Q: A tryptophan sits in a loop of the target, a NUDIX hydrolase from the Patescibacteria group. How does this 73-residue minibinder meet it?

Target: MTEDRFTLRASVHIFFMKDKDILLSLRKNISSDGQYSVVAGHLNGGETVTEAIIREAKEEVNVDIDSKDIEMKTVCHSYSKWNGQEFIQFYVICRKWQGELVNNEPDKCGEIKFCPVDSLPDNMVPYIRTAIEKVLSGVKYYEQGWNDDE

Starting binder: GVEDYEEDDVDEFMMMMHMAGLKKEESMAAYKAGNREAYVEKAVKKMGIANPELGEKMAHAILDDFIAQEEAQ

The predicted pose of the binder on its target:
């Protein structure tokens, strides 16, 4: 397999939920500084989506997740017209974990907190707000960024 | 320039520019034709970035890089 094949990036996004509350993470980066997102990260290669979710949970908020407690909910195929990059974004819900949720990456995250899904902060990362709506409404797959009016 | 930043940070910034409704061709045209500082301030404000100084530096780096790529063609 020596010919160029199209490749794309993949990411995992973890909705830690208690009843109707979702764990939010305040971003400290150039692109979304001061906006709330969720626990998330890229696939590193050589790992499954499930393994990436478990790894990111430990790295970012210091909890252990059993794979059977991961609810695979929604996939988004997103596109940026600025650089032509595509992402496959996996969105999962987790309602059970071991350990105490703590901000384990203070240089990248300003705080973590549970917020009611019907009272999300105004300063949400926009694509994350969209993802929360899609997941909670039962959408299993959607596309974003392919059309100018999205 | 963009070489001062990690590739993933640049790529995420571009995604956020797109999601904020900033269209690449229009942005480059406005940036080239007008006051570049004023354009970048407007763009970063539209993106909702809390620390505009960092966002403005990244936006400059990206737009300058695209202009340099066009001129090298």

A: Several binder side chains surround that tryptophan, W82, while acidic residues on the binder's first helix pair with the target's R9 and R27. All structures and binding outcomes here are computed predictions, not measurements. Each mutant alters the running best, initially the starting binder.

Q: The binder's M17, in helix 1, rests against the target's W82. Does M to I at position 17 make a better or worse binder?

A: A worse one, by prediction, with no reliable placement on the target. Isoleucine branches near the backbone and may lack methionine's flexibility to fit around the ring.

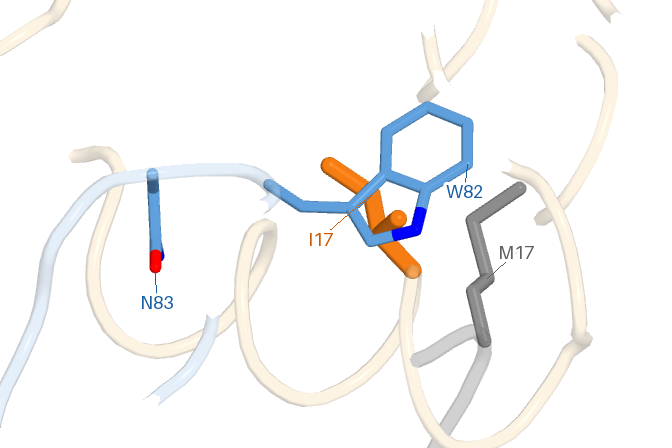
M to I at position 17, overlaid on the earlier pose near W82 and N83, with old side chains gray, new ones orange and target residues blue. Here and below, any dashes link polar atoms that lie close in one sampled model; the text goes by what most predictions agree on, which may be fewer bonds.

Q: The binder's M19 touches the target's Q144, and M58, in helix 4, touches the target's I30. Does M to Q at position 19 with M to F at position 58 weaken binding?

A: Yes, predicted binding is weaker, and the pose is uncertain. Added polarity at 19 or bulk at 58 could be responsible.

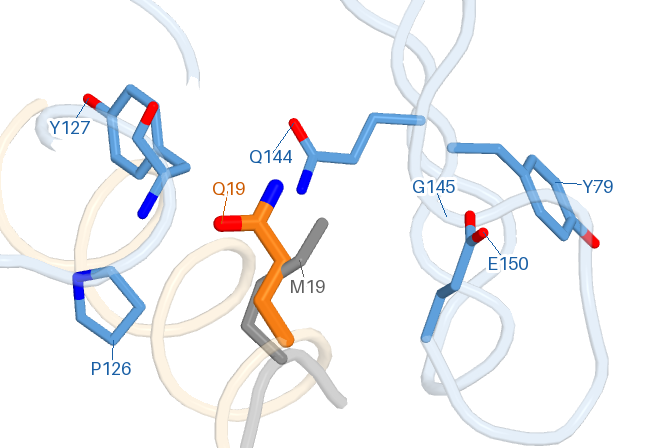
M to Q at position 19, with target Y79, Y127, Q144 and G145.

Q: The binder's M15 lies along the target's S78, Y79 and S80. Could M to F at position 15, with M to K at position 17 beside the target's W82, tighten the hold?

A: No, the modelled hold is looser, with no dependable pose. A rigid ring and a charge arrive together, so neither can be singled out.

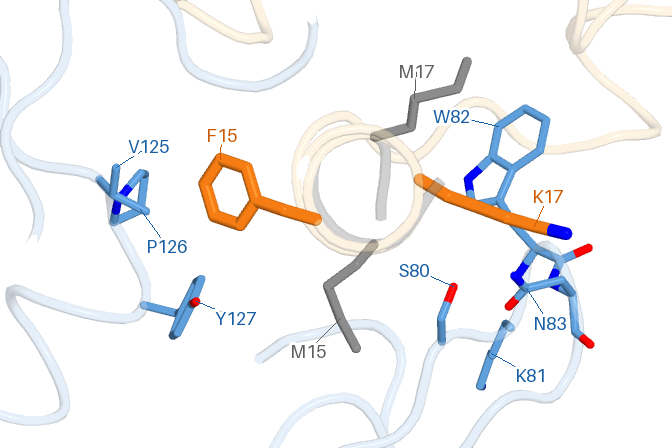
M to F at position 15 and M to K at position 17, overlaid on the earlier pose near target S80, W82 and Y127.

Q: Does M to H at position 15, against that same target strand, improve binding?

A: No, it worsens predicted binding and leaves the placement unclear. The spot may prefer a flexible, nonpolar chain to a polar ring.

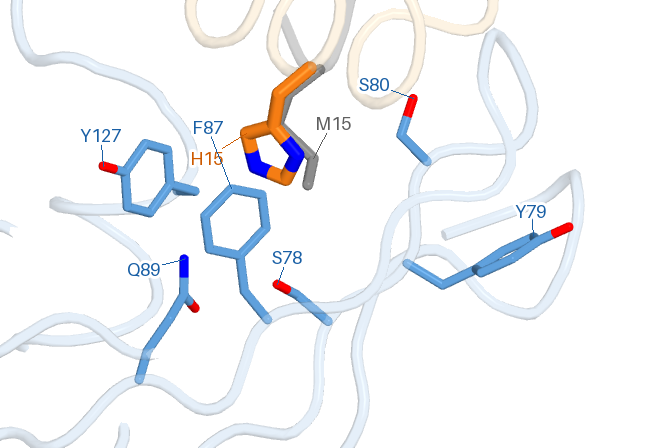
M to H at position 15, overlaid on the earlier pose near target S78, Y79 and S80.

Q: The binder's H18 touches the target's K81 and hydrogen-bonds to the backbone of G145. The binder's L22, in a loop, bonds through its backbone to the target's W82. How do H to L at position 18 and L to I at position 22 affect recognition?

A: Predicted recognition suffers, and no trustworthy pose emerges. Leucine cannot make histidine's side-chain hydrogen bond, though the isoleucine may also contribute.

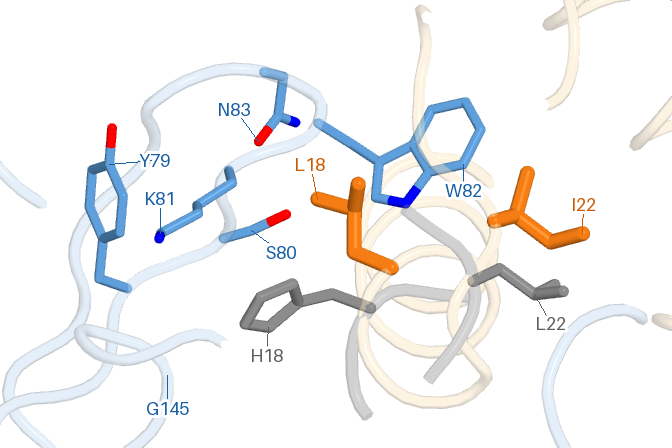
H to L at position 18 and L to I at position 22, overlaid on the earlier pose near target K81, W82 and G145.

Q: Following L to E at position 22 alone, beside the target's W82, how does the binder compare with the running best?

A: It is expected to bind worse, and its pose is unresolved. Glutamate keeps the same backbone atoms, so the original contact doesn't explain the loss.

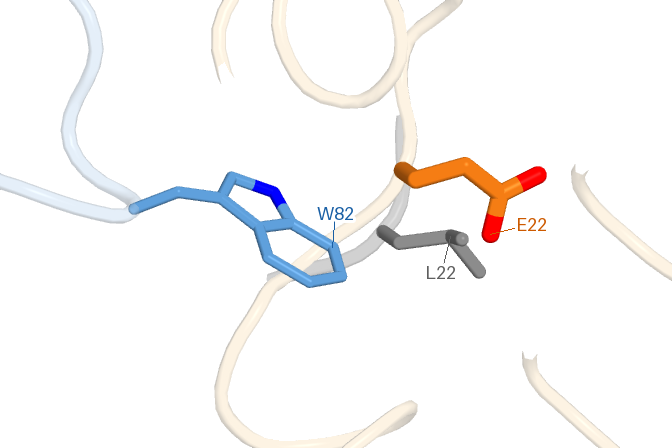
L to E at position 22, with target W82.

Q: The binder's F66, in helix 4, also leans on the target's W82. Is F to H at position 66 better or worse?

A: Worse, the prediction says, without a reliable pose. A smaller, more polar ring probably covers the tryptophan less well.

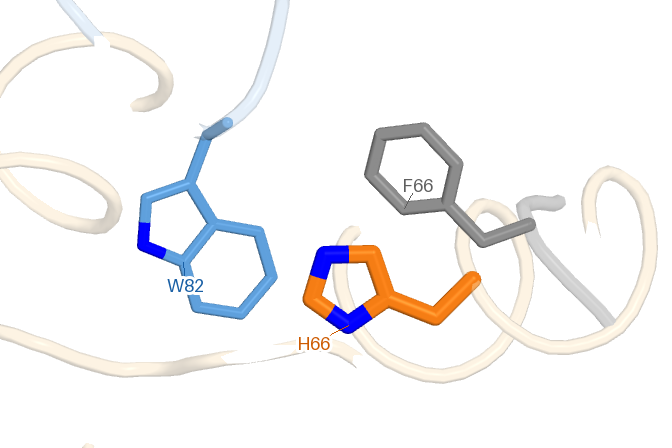
F to H at position 66, overlaid on the earlier pose near target W82.

Q: Does L to M at position 22, the loop residue bonded to the target's W82, weaken binding?

A: Yes, computed binding is weaker and the placement doubtful. Methionine is nonpolar too, so leucine's particular shape may matter, perhaps in supporting the loop.

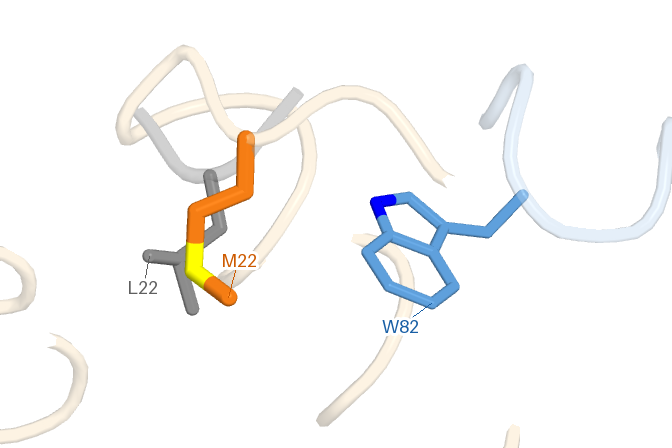
L to M at position 22, with target W82.

Q: The binder's loop residue A50 shares a backbone hydrogen bond with the target's D33 and touches G34. The binder's L54, in helix 4, grazes the target's I30. Could A to V at position 50 with L to F at position 54 tighten the hold?

A: Yes, the predicted hold is tighter, and this becomes the running best. V50 loses the hydrogen bond but touches the target's G34 and N123, while F54 meets D33. The binder's E12 gains a hydrogen bond to the target's Y127, and M15 shifts toward that ring, away from the target's Y79 and S80. Larger nonpolar groups may seat the binder better, but neither mutation earns separate credit.

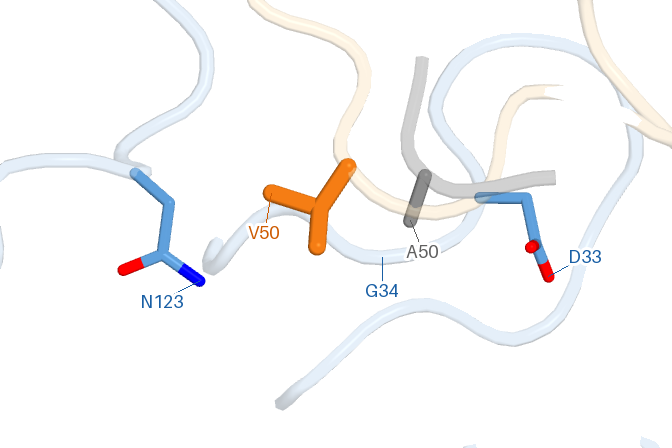
A to V at position 50, with target D33, G34 and N123.

Q: The binder's D11 forms a salt bridge with the target's R9, hydrogen-bonds to N83 and Q85, and touches F87. Does D to N at position 11 improve binding?

A: No, predicted binding worsens. Asparagine keeps the hydrogen bonds but loses the salt bridge and the F87 contact, and the binder's M15 leaves the target's Y127. With the shape nearly unchanged, the missing charge is the likely cause.

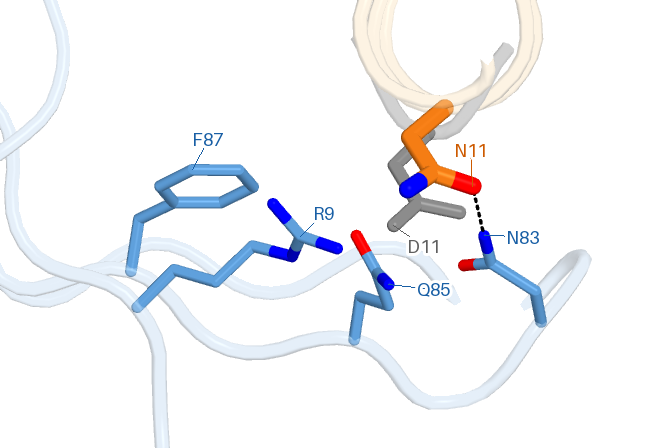
D to N at position 11, with target R9, N83, Q85 and F87.

Q: What does M to W at position 19, next to the target's Q144, do to recognition?

A: Modelled recognition suffers. W19 reaches the target's S78 and Y127 but gives up Q144, while the binder's M14 loses a backbone hydrogen bond to the target's S80 and I62 loses touch with the target's W82. The double ring may be bulky enough to displace its neighbours.

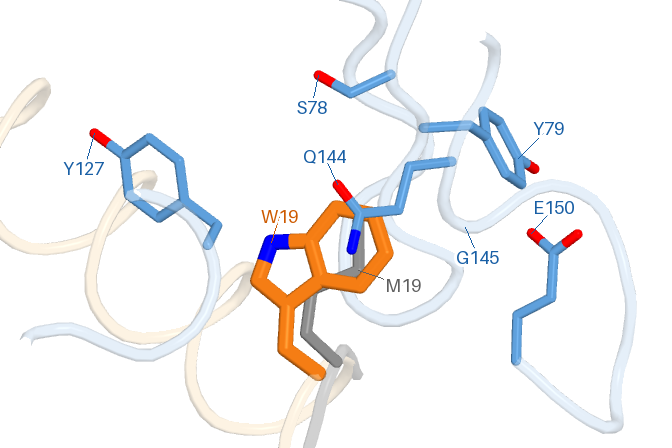
M to W at position 19, with target S78, Y127, Q144 and G145.

Q: The binder's F13 sits against the target's S31, and M19 against the target's Q144. Following F to L at position 13 and M to R at position 19, how does binding compare?

A: It is predicted to be far worse, with no credible pose. Losing the ring at 13, adding a charge at 19, or both could explain it.

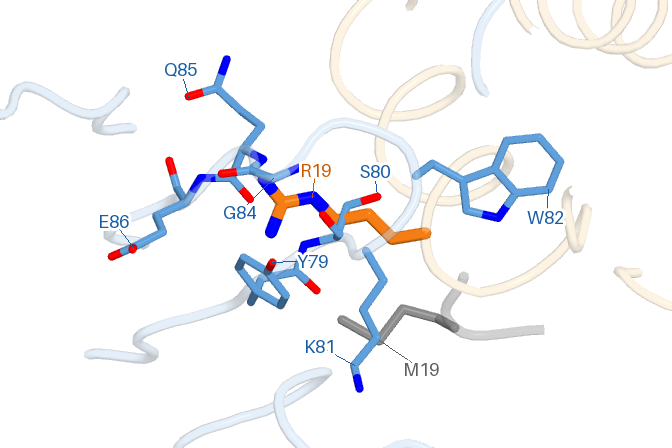
M to R at position 19, overlaid on the earlier pose, with target Y79, S80, K81 and W82.

Q: Does F to W at position 66, against the target's W82, make a better or worse binder?

A: A far worse one in the prediction, and its placement is uncertain. Since histidine also fares poorly, this spot seems to want phenylalanine's size and nonpolar character.

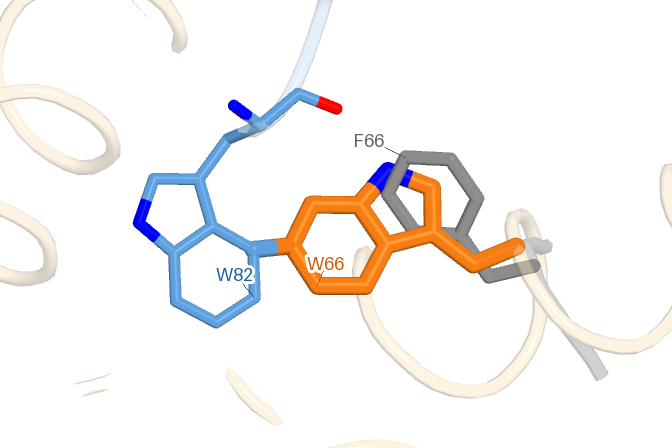
F to W at position 66, with target W82.

Q: In the running best, the binder's H18 touches the target's S80, K81, W82 and G145, hydrogen-bonding to the G145 backbone. Does H to N at position 18 weaken binding?

A: Predicted binding is stronger, in fact, and the mutation is kept. N18 no longer touches W82, but hydrogen-bonds to the target's backbone at Y79, K81 and G145. A compact amide can both donate and accept hydrogen bonds, which probably suits this exposed backbone.

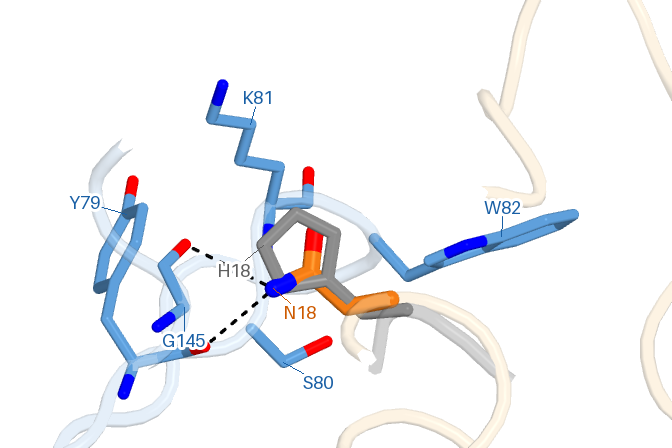
H to N at position 18, with target Y79, S80, K81, W82 and G145.

Q: The binder's E7 forms a salt bridge with the target's R9. The binder's E12 forms one with the target's R27 and hydrogen-bonds to S31 and Y127. Could E to L at position 7 with E to Q at position 12 tighten the hold?

A: No, the computed hold is far looser, with no settled pose. Both mutations remove a charge facing an arginine, a plausible cause, though their shares are unknown.

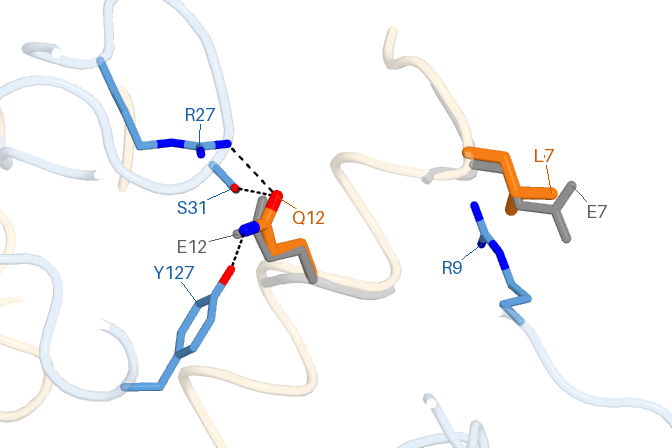
E to L at position 7 and E to Q at position 12, with target R9, R27, S31 and Y127.

Q: The binder's K24, in helix 2, lies against the target's W82 and hydrogen-bonds to its backbone. Does K to R at position 24, with E to L at position 12 opposite the target's R27, improve binding?

A: No, predicted binding is far worse and the pose unreliable. Leucine cannot form a salt bridge, and the broader arginine may also fit poorly.

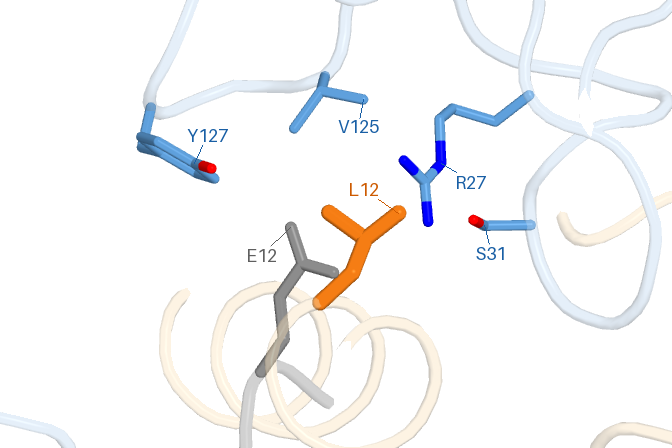
E to L at position 12, with target R27, S31 and Y127.

Q: The binder's N18 bonds to the target's backbone, and F54 touches the target's N29 and D33. How do N to K at position 18 and F to Y at position 54 affect recognition?

A: Predicted recognition suffers badly, leaving no convincing placement. Lysine is unlikely to reproduce the amide's bonds, but tyrosine's added hydroxyl can't be ruled out.

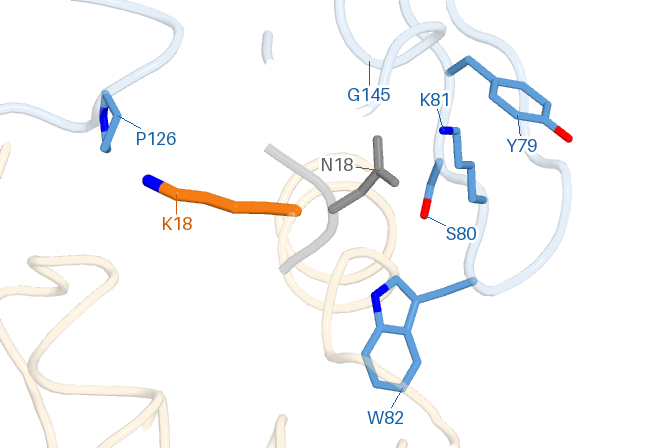
N to K at position 18, overlaid on the earlier pose near target Y79, K81 and G145.

Q: Following E to M at position 12 alone, replacing the partner of the target's R27, S31 and Y127, how does binding compare?

A: It is expected to be far worse. M12 still touches Y127, but its salt bridge and hydrogen bonds are gone, and the binder's M16 also leaves Y127. A hydrogen bond gained between the binder's D11 and the target's Q85 doesn't compensate. This isolates position 12 and suggests its carboxylate matters greatly.

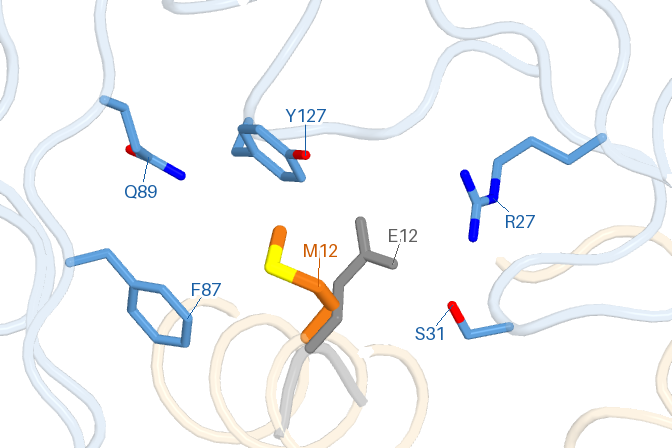
E to M at position 12, with target R27, S31 and Y127.

Q: The binder's M19 now touches the target's Y127 and Q144. Is M to F at position 19 better or worse?

A: Better, by prediction, and it becomes the running best. F19 keeps both contacts and adds the target's S78 and G145. Elsewhere, V50 reaches the target's Q35 and F54 its S31, while E12 loses its hydrogen bond to S31 and M16 leaves the target's S32. A single ring probably fills this space without the crowding suspected for tryptophan, although that mutant had histidine at 18.

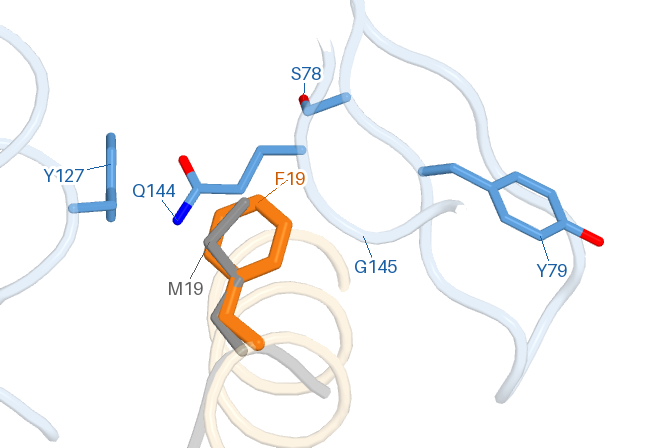
M to F at position 19, with target S78, Y127, Q144 and G145.

Q: Which design is best overall?

A: The one carrying H to N at position 18, M to F at position 19, A to V at position 50 and L to F at position 54. It is predicted to bind far better than the start, with a confidently modelled interface.

Final binder: GVEDYEEDDVDEFMMMMNFAGLKKEESMAAYKAGNREAYVEKAVKKMGIVNPEFGEKMAHAILDDFIAQEEAQ

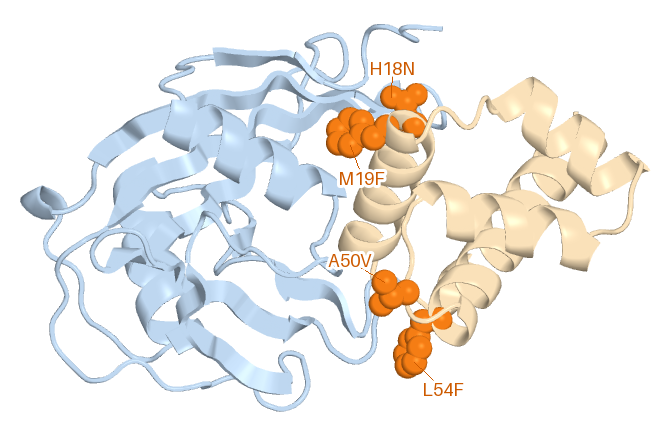
The final complex, with the target pale blue, the binder pale orange and side chains that differ from the start as orange spheres.

Q: What does this target want from a binder?

A: The predictions favor acids at binder positions 11 and 12, facing the target's R9 and R27. They favor a small amide at 18 to bond with the target's backbone, and phenylalanine at 19 between the target's Y127 and Q144. Around the target's W82, they favor keeping the binder's M17, L22 and F66, with flexible M15 nearby. V50 and F54 are favored as a pair, along the target's stretch from N29 to Q35.

They disfavor neutralizing either acid, putting tryptophan at 19 or 66, or placing histidine at 15 or 66. Even mild swaps around W82, such as isoleucine at 17 or methionine at 22, lower predicted binding.